User: The target is an HTH arsR-type domain-containing protein from Bacteria candidate phyla.

Target sequence: MNKKCLCCFKAVADDSRAAIYSFVQKAGQCGVSQIVGNFKLTQPTVSYHLSELAKTGLLKRIKKGREVYYEAICTCGMGKEKSCPVAD

Starting minibinder: GRMEKRALLRTVRAAQRVAKRERASEELRGKFDHFADALLEVSPRDRKVIARIAYFAARLLRRMAREVKRRSPRGSREAYRLAREAERTQRELQ

All structures and effects on binding here are computed predictions, not measurements.

Binder L60, in helix 3, has no steady target contact. Does L60F impair binding?

Model: No, predicted binding is left intact. F60 only grazes target P85, A87 and D88. Binder R63 gains a salt bridge to target D88 and binder K31 trades one contact for another, but the starting design remains the current lead.

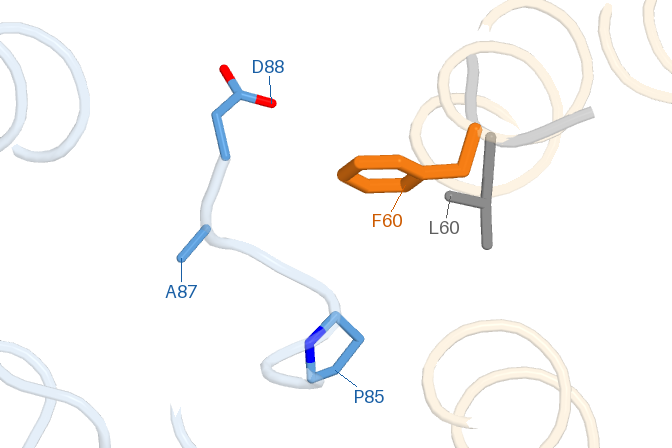
L60F near target P85, A87 and D88, with the old side chain gray, the new one orange and target residues blue. Dashes in these pictures mark polar contacts in a single prediction; the discussion ignores those that don't recur across predictions.

User: Binder A38, in helix 2, rests against target L6 and F9, while binder R59 forms a salt bridge with target D88. Would A38M/R59Y tighten or loosen the grip?

Model: Loosen it greatly, in the prediction, and no reliable bound arrangement emerges. Methionine may crowd a snug site, and tyrosine removes a positive charge, but either could be responsible.

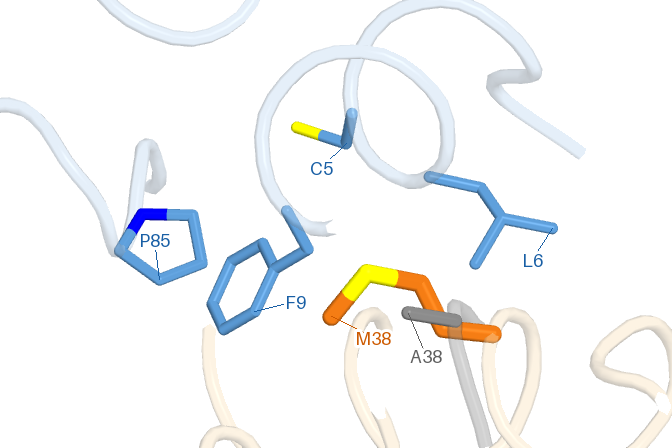
A38M beside target C5, L6, F9 and P85.

User: In helix 2, binder F35 contacts target F9 and P85, and binder E41 brushes target L6. Which direction does affinity move with F35W/E41M?

Model: Predicted affinity moves sharply downward. The binder cannot be placed with confidence. Tryptophan may be too bulky here, though its effect is not separated from that of E41M.

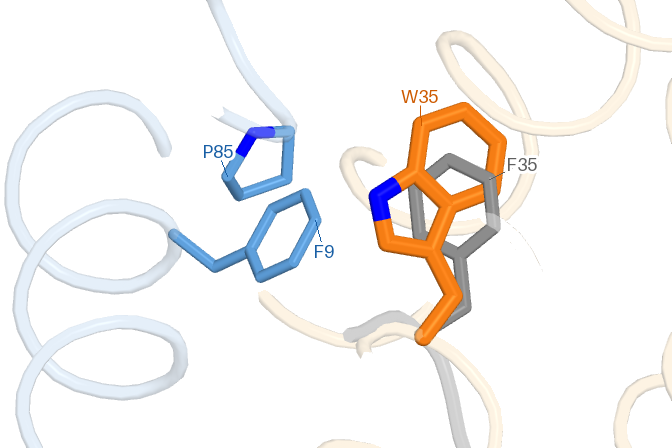
F35W beside target F9 and P85.

User: Binder S76, in helix 4, makes no lasting target contact. Does S76A make the binder stickier?

Model: No, it is modelled as about equally sticky. Alanine does not engage the target either.

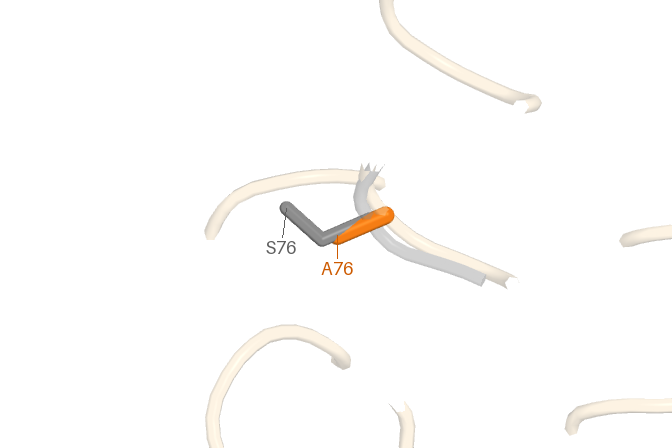
S76A, with no target residue close enough to show.

User: Binder loop residue V42 touches target L6, and I53 in binder helix 3 touches target F9. How would you characterise the impact of V42Y/I53W on the bound state?

Model: The computed bound state is strongly destabilised, leaving no trustworthy contacts to inspect. Large rings may not fit where these compact, branched side chains sit, although neither change can be blamed alone.

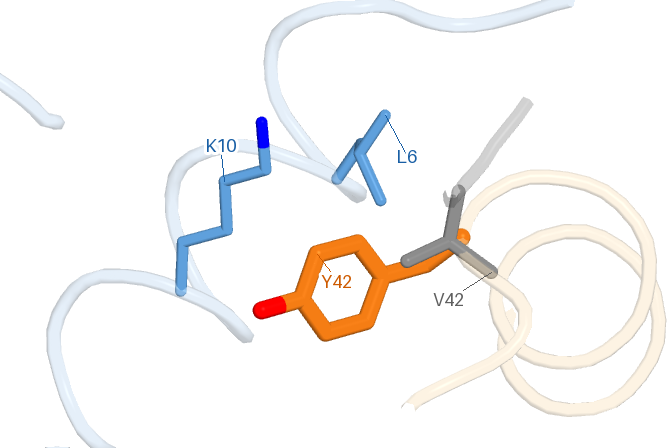
V42Y beside target L6 and K10.

User: Binder V18 in helix 1 and R71 in helix 3 lack steady target contacts. Say whether V18I/R71K hurts or helps binding.

Model: Neither, by prediction. Both changes are conservative, and neither new side chain joins the interface.

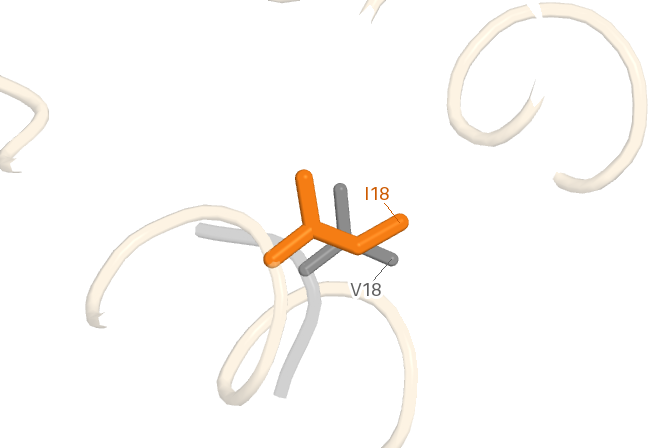
V18I, with no target residue in range.

User: Binder K31, in helix 2, hydrogen-bonds to the backbone of target K82 and A87 and lies against S83 and P85. Does K31L impair binding?

Model: No, binding is expected to hold. Leucine retains the packing without the hydrogen bonds, and binder H34 loses touch with target P85. Those bonds therefore seem dispensable in this design.

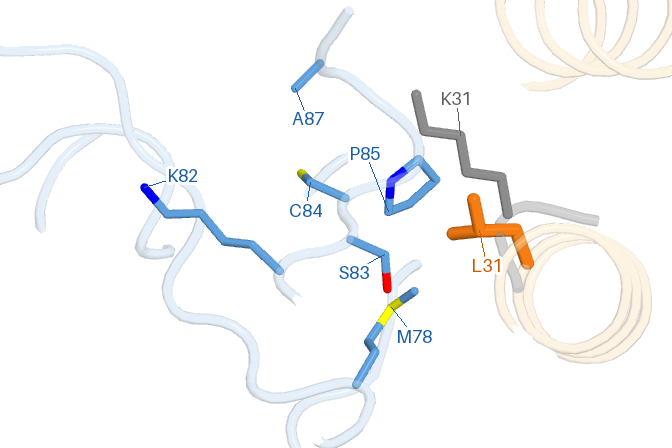
K31L among target K82, S83, P85 and A87.

User: Binder E27, in helix 2, leans on target K82. Would E27K tighten or loosen the grip?

Model: Neither, likely, going by the prediction. Lysine still meets target K82, and binder E41 settles against target L6. Tolerance of the reversed charge suggests that attraction to K82 matters little.

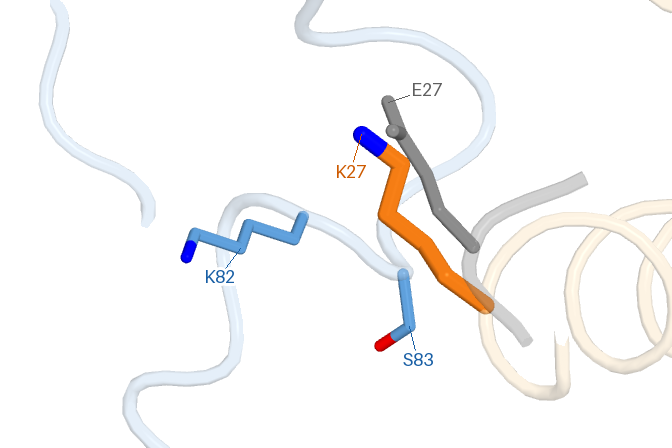
E27K beside target K82 and S83.

User: Which direction does affinity move with E27L, at that same contact with target K82?

Model: Nowhere; computed affinity stays put. Leucine keeps the contact, and binder R52 adds a hydrogen bond to the backbone of target A13. Position 27 appears to accept acidic, basic and nonpolar side chains alike.

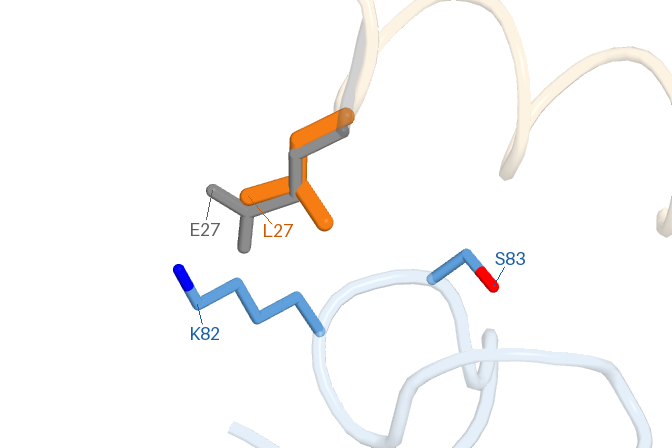
E27L beside target K82 and S83.

User: Binder Y55, in helix 3, has no persistent target contact. Does Y55W make the binder stickier?

Model: Yes, it is predicted to be stickier, and this variant becomes the current lead. W55 has no steady contact either, but neighbouring F56 now reaches target V12. The benefit may be indirect, through the positioning of that ring.

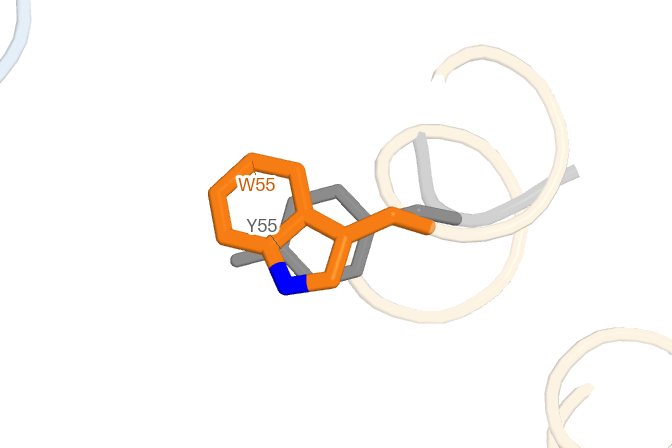
Y55W, with no target residue near enough to draw.

User: Binder F35 sits against target F9 and P85, and binder loop residue D46 skims target K10. How does F35M/D46E affect the bound state?

Model: The modelled bound state is stabilised, so both changes join Y55W in the current lead. M35 keeps target F9 but not P85, while E46 still only skims K10. Binder K31 and H34 gain hydrogen bonds to the target's C84 backbone and S83, respectively, and binder A38 meets target C5. Flexible methionine may let helix 2 settle better, but the two contributions cannot be separated.

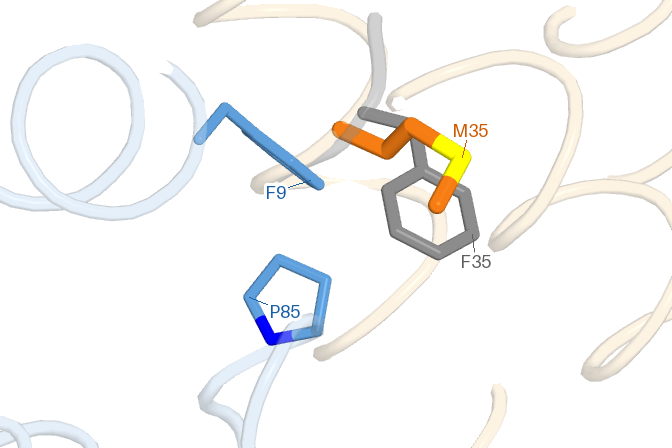
F35M beside target F9 and P85.

User: Binder K31 now touches target S83 and P85 and bonds to the C84 and A87 backbone, while binder I53 contacts target F9. Say whether K31E/I53V hurts or helps.

Model: It hurts predicted binding. E31 loses the backbone bonds and brings a negative charge close to target D88, while V53 still reaches target F9. Binder H34 also loses its bond to target S83, though other contacts form. Charge repulsion is a plausible cause, but the smaller valine may contribute.

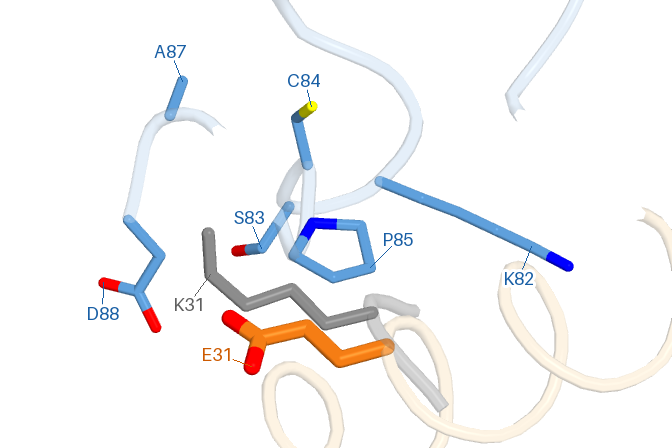
K31E among target S83, C84, P85, A87 and D88.

User: In the current lead, binder L60 just grazes target P85. Does L60F impair binding here?

Model: No, it improves predicted binding and is carried forward. F60 lies against target P85 and D88. Binder K31 gains a salt bridge to D88 and swaps its backbone bond from target A87 to K82. The same change is neutral in the starting design, so the intervening changes may position the larger ring to reach the target.

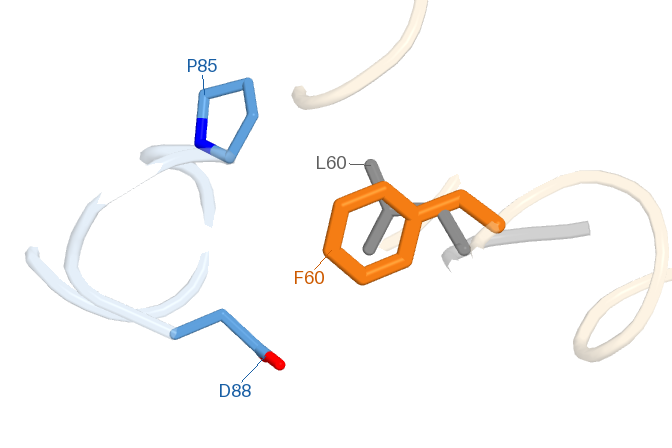
L60F beside target P85 and D88.

User: Binder E27 touches target K82 and sits near the like-charged target D88. Would E27W tighten or loosen the grip?

Model: Probably neither, as modelled. Tryptophan contacts target D88 instead of K82, while binder K31 loses packing against target P85 and D88. Gains and losses may cancel.

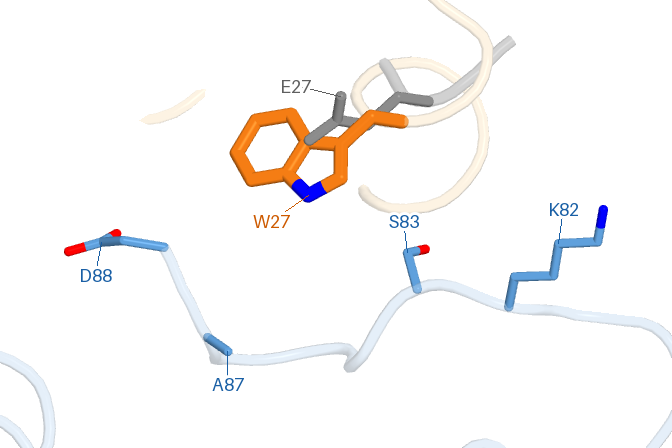
E27W near target K82, S83, A87 and D88.

User: Binder F60 rests on target P85 and D88. Which direction does affinity move with F60A?

Model: Downward, in the prediction. Alanine has no steady target contact, and target D88 loses both its packing with binder K31 and its salt bridge with binder R63. The ring seems to support this whole cluster.

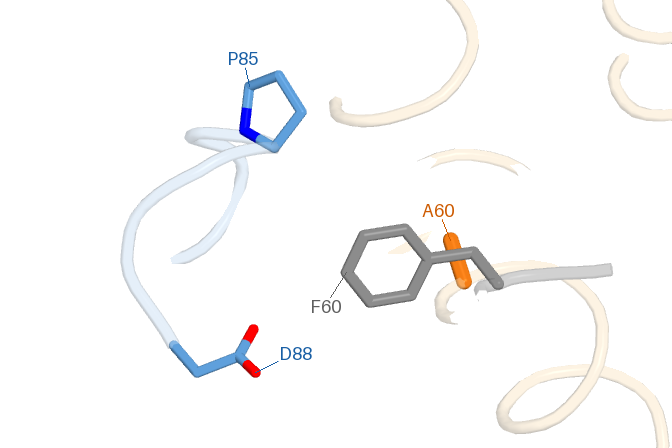
F60A beside target P85 and D88.

User: Binder G30, in helix 2, lightly brushes target S83. Does G30S make the binder stickier?

Model: No, it is computed to be less sticky. Serine presses against target S83, but binder K31 loses its contacts with S83 and D88, including the salt bridge. Even a small side chain here may displace a more useful neighbour.

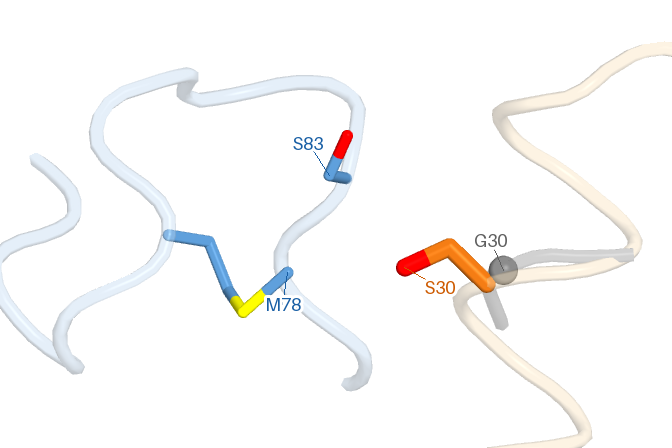
G30S beside target M78 and S83.

User: Binder S76 and E85, both in helix 4, have no stable target contacts. How would you characterise the impact of S76A/E85R?

Model: The predicted bound state is unaltered, presumably because both positions remain outside the interface.

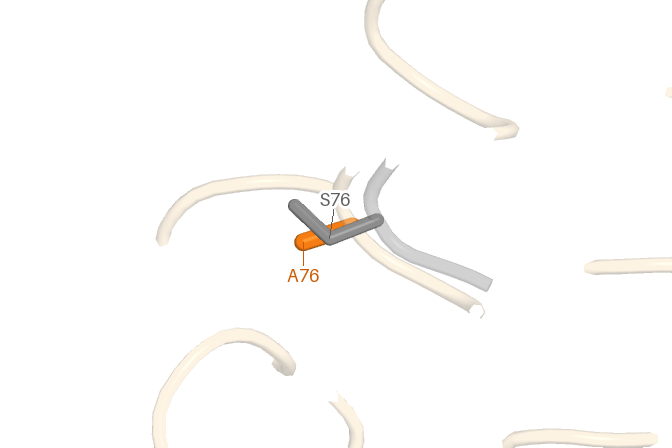
S76A, with no target residue within drawing distance.

User: Binder E26, in helix 2, only just reaches target S83. Say whether E26D hurts or helps.

Model: Neither is expected. The shorter aspartate loses that touch, and binder E41 comes away from target L6, suggesting that both contacts are marginal.

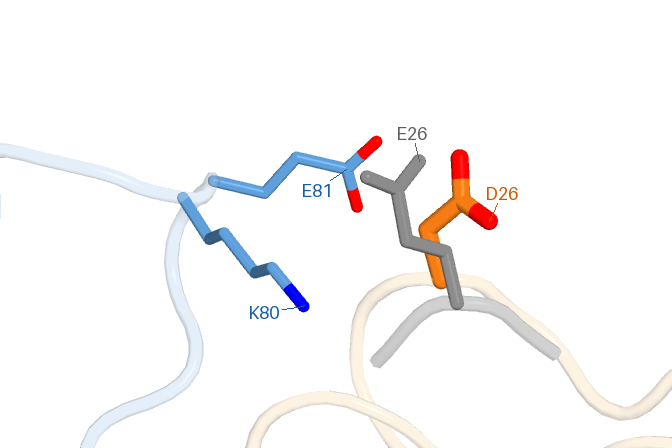
E26D near target K80 and E81.

User: Binder M3, in helix 1, makes no regular target contact. Does M3R impair binding?

Model: No, modelled binding is left intact. Arginine also stays clear of the interface.

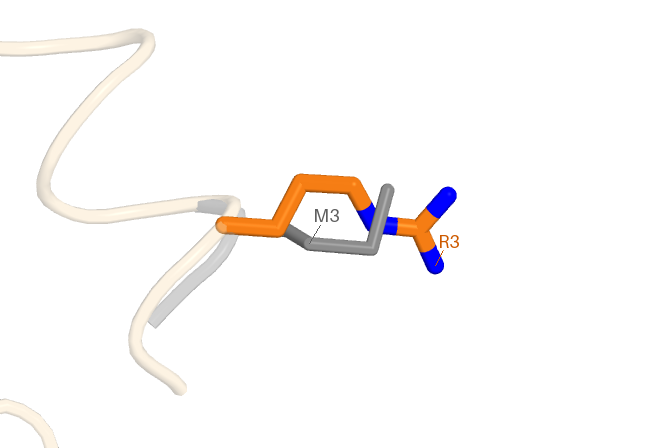
M3R, with no target residue close enough to appear.

User: Which design comes out best overall?

Model: The current lead, carrying F35M/D46E/Y55W/L60F. It is predicted to bind far better than the starting design, with a confidently modelled interface.

Final sequence: GRMEKRALLRTVRAAQRVAKRERASEELRGKFDHMADALLEVSPRERKVIARIAWFAARFLRRMAREVKRRSPRGSREAYRLAREAERTQRELQ

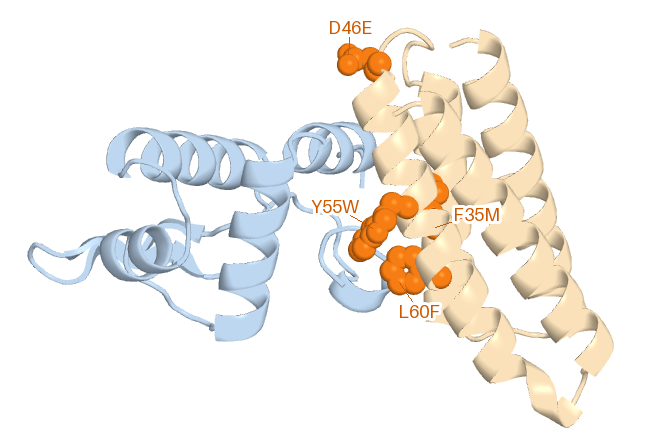
The whole final complex, with the target pale blue, the binder pale orange and the side chains changed from the start as orange spheres.

User: What does this target want from a binder?

Model: The predictions favor a closely fitted nonpolar surface over target L6, F9, V12 and P85, supplied by binder M35, A38, V42, V49, I53 and F56. Binder H34 and an aromatic F60 extend the packing around target P85, although phenylalanine helps only once the other retained changes are present. Tryptophan at binder position 55 appears to help indirectly.

Charged partners surround this patch. Binder K31, R59 and R63 pair with target D88, binder R52 with target D15, and, in the final model, binder E46 with target K10. Binder position 27 tolerates varied chemistry, and the changes tried in helices 1 and 4 make little difference.

The predictions favor keeping glycine at binder position 30 and avoiding alanine at 60. They also argue against an acidic residue at 31 and extra bulk at 35, 38, 42 or 53, though those warnings rest on paired changes.